# Substitutions in a nanobody against GreB

The target is the bacterial transcription elongation factor GreB: MGVYSLNLPSTDDWSDEDEEEQSGPPAIKGQGNYMTIVCAERIKAEIKDLLYVKRPEMVKTVTWAASNGDRSENADYHYGKKRLRQIDGRIRYLTKRMDSAVIIDPVAQQAVAGDKVLFGCTVTIENEEGEQKVVSIVGVDEIDTNCGRISWVSPVGQALLGAYEGDEIVVRTPGGDEEYEITQVAYLPLD

The starting nanobody, numbered sequentially along the chain, is: QVQLVESGGSLVQPGGSLRLSCAASGRPLSTYSMGWFRQAPGKEREFVAAIRRISGRTNYADSAKGRFTLSRDNTKNTVYLQMNSLKPDDTAVYYCAAAELLPRRHLTENYDYWGQGTQVTVSS

The predicted pose of the binder on its target:
């Protein structure tokens, strides 16, 4: 009740000032909670939906079920209470993620980075067999391997951060070394 | 450790052609990005051409574009520099160089292994 109704960070708490001053990790070894501006907006929207839509609907359901007799044997009551706990847990988790977030606009990174790979970059890499991959370097809350969105702390992300378009790089993984040439660096909106 | 030996340098007339070779030994050439540099008397060593190990792409200095062609033959463990339409300004000692991971910039410090050089002289 109190945490997610009183402590939800507003959009103002991580304002334009934070976005303007943050260019992403300069050379960080997996520390910090970096996320793109699109990810941050999605998380805020989810918190609002949970807080102002999903939770009130479930409170109504539980209240109705509680009025219908013996609560200990009412399946609707027990399901509703379980669902409320899940909603409250999700709100708490997402709020903590937003409290620690360093929010980066990938498009704004272009002005700072040029053809250098920073957080939020979309990078095309090519192996010696001519196979190309397109990856985007993002935070852990927005990983999506189907869309090529990899964590900045992953072996590939770490090998790419700080490199330039045209560089040959090596990715050192537990499974062995993978070698690539960076053929394109772009800063794109990541939706 | 790789050893590089250049050959094919000679005296030619302006407008002529030469093919330089760089034979590698000790390690497969395929493990390196390869470059050609040149040094004229009294000048610093300058980039001429490179072939990148991973992509196979070639890059040329402005002075070489359209006239020089770099190629690689992994079966002979050799890279070649075909030089056409030679000019007196091309007179230099030509060096072969190798790097395991080559940054995009073609600076001499980015190459780990060097040959002894071969003299190319273009005179009328």
């Amino acid at each position: 009740m109190g945490v997610y109704s009183l402590n939800l960070p507003s959009t103002d708490d991580w304002s334009d000032e934070d976005e303007e001053e943050q260019s992403g990790p300069p050379a960080i070894k997996g520390q910090g909670n970096y996320m793109t501006i699109v990810c941050a907006e999605r998380i805020k929207a989810e918190i609002k939906d949970l807080l102002y839509v999903k939770r009130p609907e479930m409170v109504k359901t539980v209240t109705w079920a509680a009025s219908n007799g013996d609560r200990s044997e009412n399946a609707d009551y027990h399901y509703g209470k379980k669902r409320l706990r899940q909603i409250d847990g999700r709100i708490r988790y997402l709020t903590k993620r937003m409290d620690s977030a360093v929010i980066i606009d990938p498009v704004a990174q272009q002005a700072v980075a040029g053809d250098k790979v920073l957080f939020g970059c979309t990078v095309t890499i090519e192996n010696e067999e001519g196979e190309q991959k397109v990856v985007s370097i993002v935070g852990v809350d927005e990983i999506d391997t189907n869309c090529g969105r990899i964590s900045w702390v992953s072996p590939v992300g770490q090998a790419l951060l700080g490199a330039y378009e045209g560089d040959e790089i090596v990715v050192r993984t537990p499974g062995g070394d993978e070698e690539y040439e960076i053929t394109q660096v772009a800063y794109l909106p990541l939706d | 450790q790789v050893q590089l030996v250049e050959s094919g340098g000679s005296l030619v007339q302006p407008g002529g052609s030469l093919r330089l070779s760089c034979a590698a030994s000790g390690r497969p050439l395929s493990t390196y990005s390869m470059g050609w540099f040149r040094q004229a008397p009294g000048k610093e060593r300058e980039f001429v051409a490179a072939i990148r190990r991973i992509s196979g792409r070639t890059n040329y200095a402005d002075s070489a574009k359209g006239r020089f062609t770099l190629s690689r033959d992994n079966t002979k463990n050799t890279v070649y520099l075909q030089m056409n339409s030679l000019k007196p300004d091309d007179t230099a000692v030509y060096y072969c160089a190798a790097a395991e991971l080559l940054p995009r910039r073609h600076l001499t410090e980015n190459y780990d292994y060097w040959g002894q050089g071969t003299q190319v002289t273009v005179s009328s």

Every structure and binding effect here is a model's prediction, presumably reasonable but not measured.

## I to Y at position 54

The first mutant changes I to Y at position 54 in CDR2, and computed binding drops sharply. The binder's I54 lies against target residues N127, E128, E168 and E179 through E181. With tyrosine, the model cannot place the nanobody reliably, so the cause is unclear.

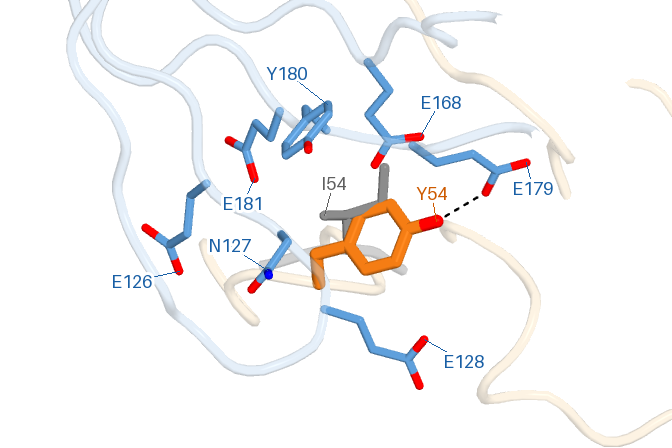
I to Y at position 54 near target E128 and E179, with the old side chain gray, the new one orange and target residues blue. The close-ups each come from a single predicted structure, whose polar contacts are dashed; a bond that most other predictions lack is treated as absent in the text.

## P to I at position 103, R to K at position 104

Changing P to I at position 103 and R to K at position 104, both in CDR3, sends computed binding far down. P103 only grazes the target, whereas R104 pairs with its D115, rests on Y164 through G166 and makes a backbone hydrogen bond to D167. Lysine might not reproduce that fit, but no dependable complex emerges, and either substitution could be responsible.

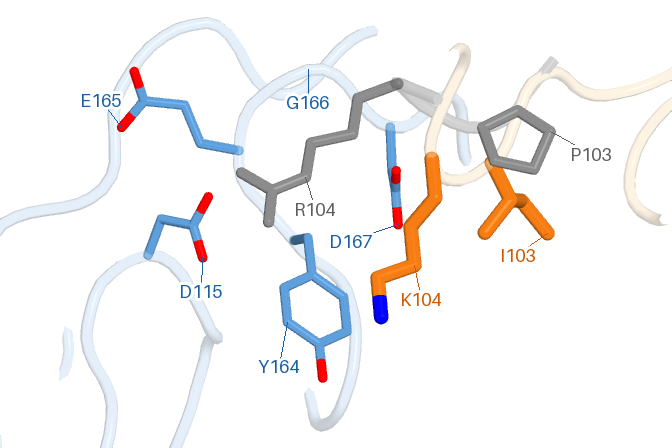
P to I at position 103 and R to K at position 104, with target D115 and Y164 through D167.

## I to L at position 54, L to Y at position 101

With I to L at position 54 and L to Y at position 101 in CDR3, computed binding goes down. L54 loses touch with the target's N127 and E181. Y101 gains a hydrogen bond to target E179 but gives up I169. The lost packing may outweigh the new bond.

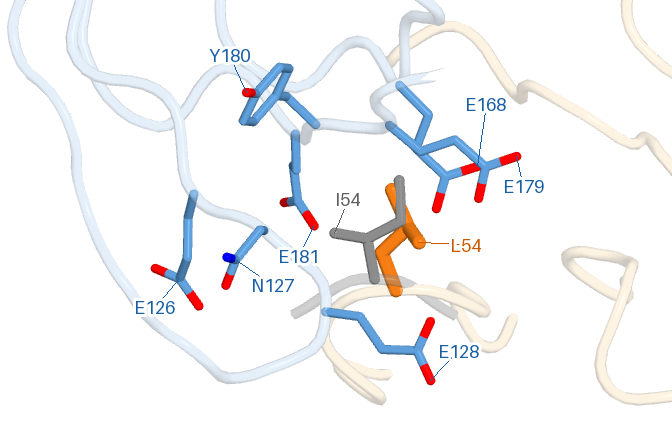
I to L at position 54, with target N127, E128, E179 and E181.

## S to D at position 55, L to F at position 102

Computed binding falls steeply for S to D at position 55 in CDR2 plus L to F at position 102 in CDR3. S55 hydrogen-bonds to the target's E181, which aspartate would probably repel. L102 holds target E168 through its backbone, which a bulkier side chain could shift. The mutant's placement is too uncertain to check either idea.

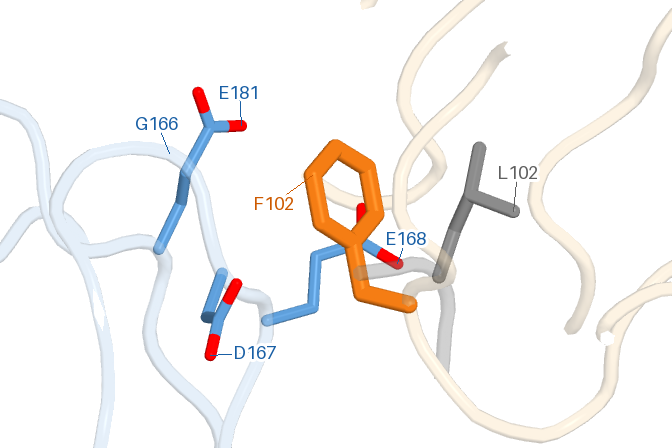
L to F at position 102, laid onto the earlier design's pose, near target D167 and E168.

## S to N at position 55, L to N at position 102

Combining S to N at position 55 with L to N at position 102 also lowers computed binding greatly and leaves no credible pose. Asparagine is neutral, so repulsion cannot explain both mutants. The short serine may suit target E181, or leucine may help shape CDR3.

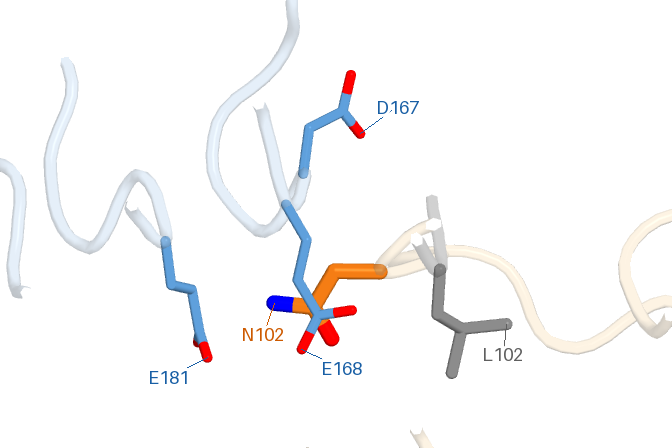
L to N at position 102, superimposed on the earlier design's pose, near target E168.

## I to K at position 54, L to N at position 102

For I to K at position 54 with L to N at position 102, computed binding goes far down. Lysine might complement the target glutamates around I54, but there is no trustworthy complex to inspect. Every mutant replacing L102 shares this result, though each carries a second substitution.

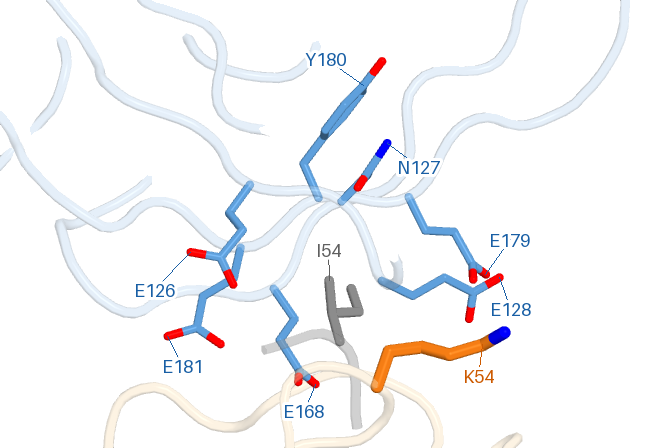
I to K at position 54, overlaid on the earlier design's pose, among target E128, E168, E179 and E181.

## R to K at position 53, P to R at position 103

Changing R to K at position 53 in CDR2 and P to R at position 103 raises computed binding, making this the best design so far. K53 keeps the backbone hydrogen bond to target E168 and the salt bridge to E179. Where proline made little contact, R103 packs on target A163 and forms a salt bridge with D167. That pairing plausibly helps, though the two substitutions come together. Elsewhere, the binder's R52 gains packing on E181, while I54 leaves N127 and R104 leaves E165 and G166.

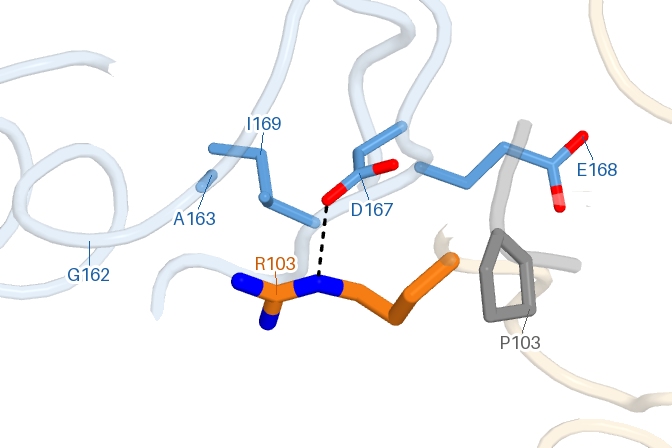
P to R at position 103, with target A163 and D167.

## R to V at position 104

On this new background, R to V at position 104 cuts computed binding sharply. Valine preserves both the packing on target Y164 and the backbone hydrogen bond to D167, so those contacts do not explain the drop. Losing a positive charge near an acidic surface may matter.

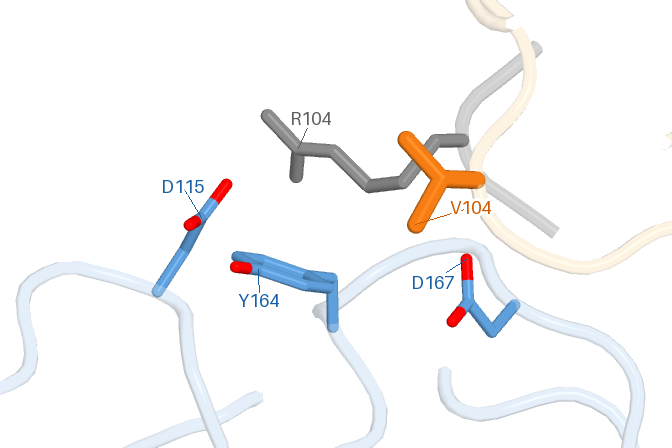
R to V at position 104, with target D115, Y164 and D167.

## I to Y at position 54

When I to Y at position 54 joins K53 and R103, computed binding goes up, and the substitution is kept. Tyrosine gives up isoleucine's packing on target E168, Y180 and E181, but both packs against and hydrogen-bonds to E128 and E179, a reasonable fit for a ring with a polar tip. The same substitution does badly in the starting design, so its value apparently depends on positions 53 and 103.

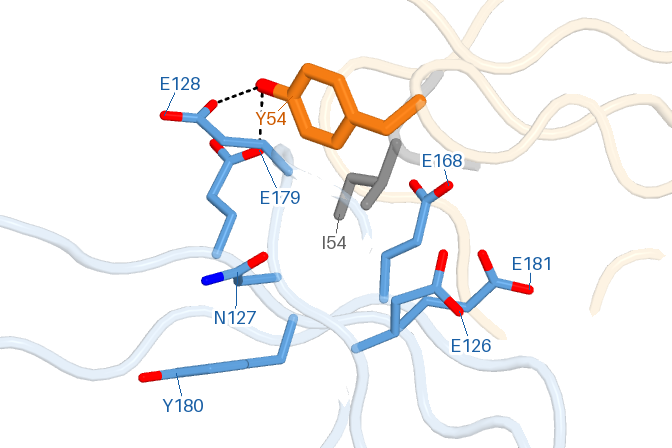
I to Y at position 54, with target E128, E168 and E179.

## R to I at position 52, L to I at position 101

Computed binding rises with R to I at position 52 in CDR2 and L to I at position 101, and both carry forward. I52 trades arginine's hydrogen bond to the target's G166 backbone and salt bridge with E168 for packing on E168 and E181. Like leucine, I101 covers target E168, I169, V170 and E179.

Nearby, the binder's K53 gains a salt bridge to E168, R57 packs on E181, and R103 hydrogen-bonds to the A159 backbone. The benefit may come from this resettling, with lysine taking over at E168, but neither substitution can be credited alone.

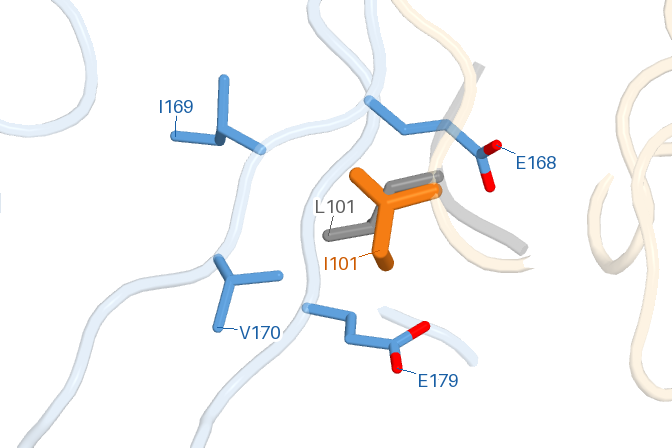
L to I at position 101, with target E168, I169, V170 and E179.

## K to R at position 53

Reverting K to R at position 53 brings computed binding down from the best design so far. Both residues form salt bridges with target E168 and E179, so the contacts offer no explanation. Lysine's smaller head may fit better between them.

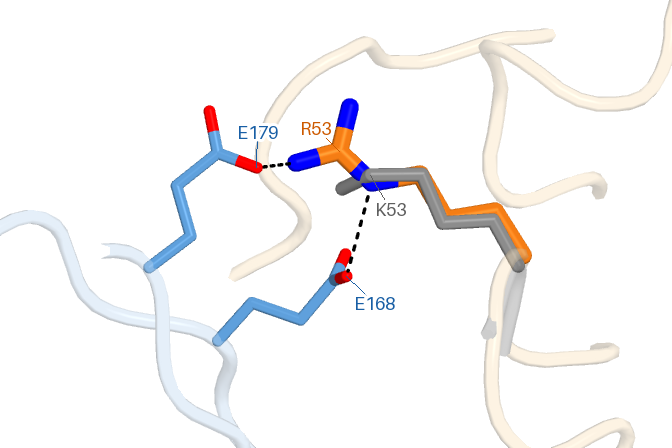
K to R at position 53, with target E168 and E179.

## I to K at position 101

A single substitution, I to K at position 101, makes computed binding plunge, and no reliable pose remains. Although I101 touches two target glutamates, it also covers the hydrophobic I169 and V170, where a charged group is probably unwelcome.

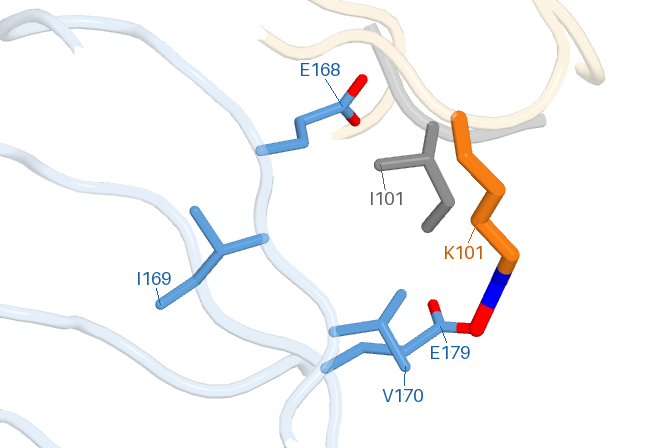
I to K at position 101, with target E168, I169, V170 and E179.

## I to F at position 52, K to N at position 53

Together, I to F at position 52 and K to N at position 53 take computed binding far down. Asparagine cannot make lysine's salt bridges to target E168 and E179, and a rigid ring may fit poorly against E168 and E181. Without a settled complex, both explanations are inferences.

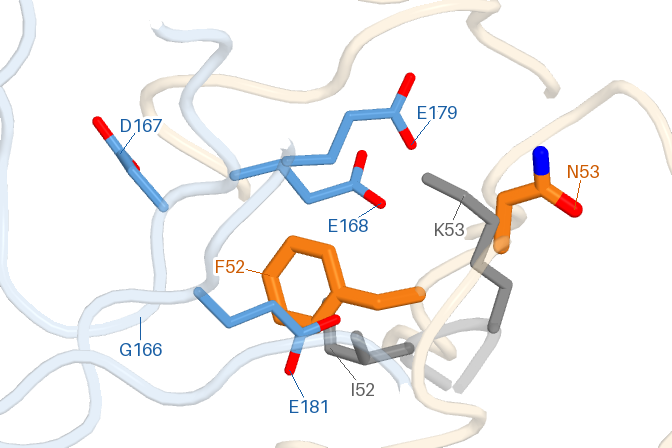
I to F at position 52 and K to N at position 53, with target E168, E179 and E181.

## S to D at position 33, R to W at position 105

Computed binding goes down heavily with S to D at position 33 in CDR1 and R to W at position 105 in CDR3, and the pose becomes uncertain. S33 hydrogen-bonds to target E168, so aspartate would bring like charges together. R105 only brushes target E165 and G166, but tryptophan's bulk or lack of charge could also contribute.

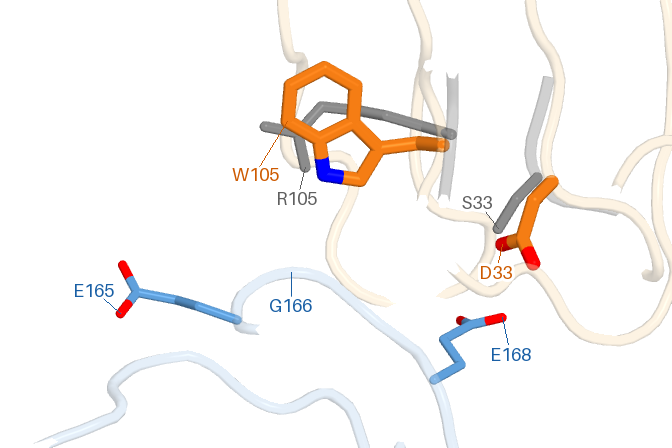
S to D at position 33 and R to W at position 105, with target E165, G166 and E168.

## R to K at position 57, R to V at position 104

Pairing R to K at position 57 in CDR2 with R to V at position 104 greatly reduces computed binding, leaving no convincing placement. R57 bridges target E126 and E181, which lysine may struggle to span. However, V104 alone is costly on an earlier background, so this says little about K57.

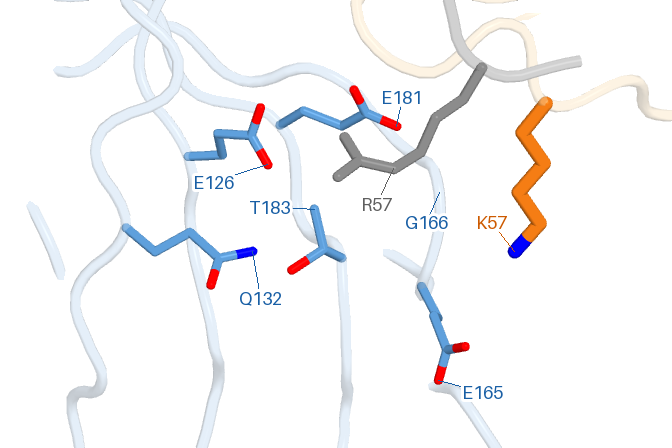
R to K at position 57, with target E126 and E181.

## R to Y at position 103

With R to Y at position 103, computed binding declines. Tyrosine packs on target A163 and I169 but loses arginine's hydrogen bond to the A159 backbone and its contact with D167. The binder's R105 picks up a salt bridge to D167 and a hydrogen bond to the E165 backbone, apparently without making up the difference.

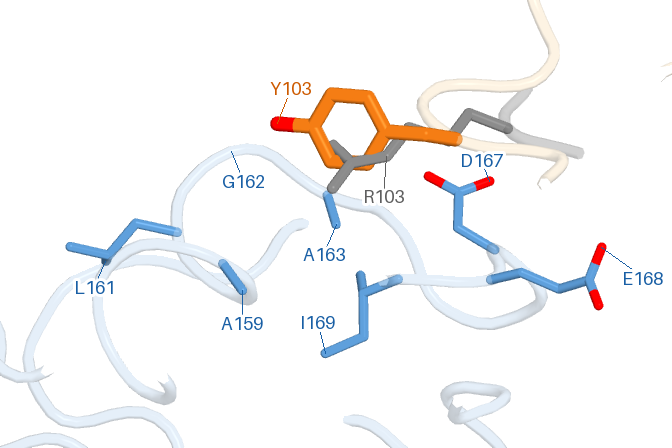
R to Y at position 103, with target A159, A163, D167 and I169.

## What GreB wants from a binder

The best design overall carries I52, K53, Y54, I101 and R103, with a confidently modelled interface and computed binding far above the start: QVQLVESGGSLVQPGGSLRLSCAASGRPLSTYSMGWFRQAPGKEREFVAAIIKYSGRTNYADSAKGRFTLSRDNTKNTVYLQMNSLKPDDTAVYYCAAAEILRRRHLTENYDYWGQGTQVTVSS

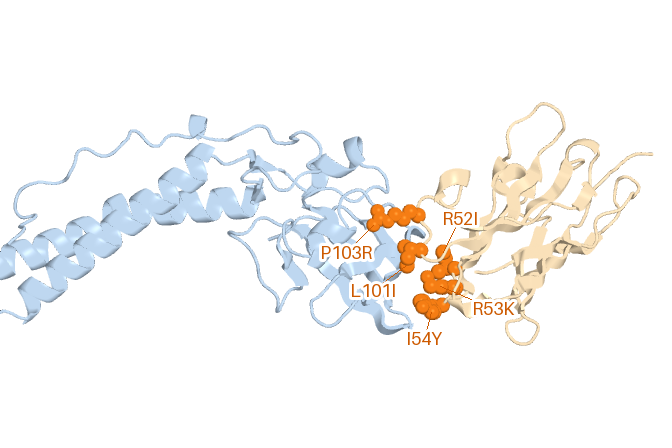
The final complex, with the target pale blue, the binder pale orange and side chains that differ from the start as orange spheres.

The site is largely a set of acidic strands centered on the target's E168. The predictions favor meeting it with well-placed positive charges and hydrogen-bond donors: K53 between E168 and E179, R103 beside D167 and the A159 backbone, and R104 against Y164. Y54 suits E128 and E179 once K53 and R103 are present. Retained throughout are S33 at E168, S55 at E181, R57 across E126 and E181, and L102 with its backbone bonds to E168, although none is tested alone.

Charge does not belong everywhere. The predictions favor an aliphatic residue at binder position 101, over the target's I169 and V170, and accommodate isoleucine at 52. They argue against lysine at 101, valine at 104, tyrosine at 103, arginine at 53 and, less certainly, aspartate at 33 or 55, where it would face the target's glutamates.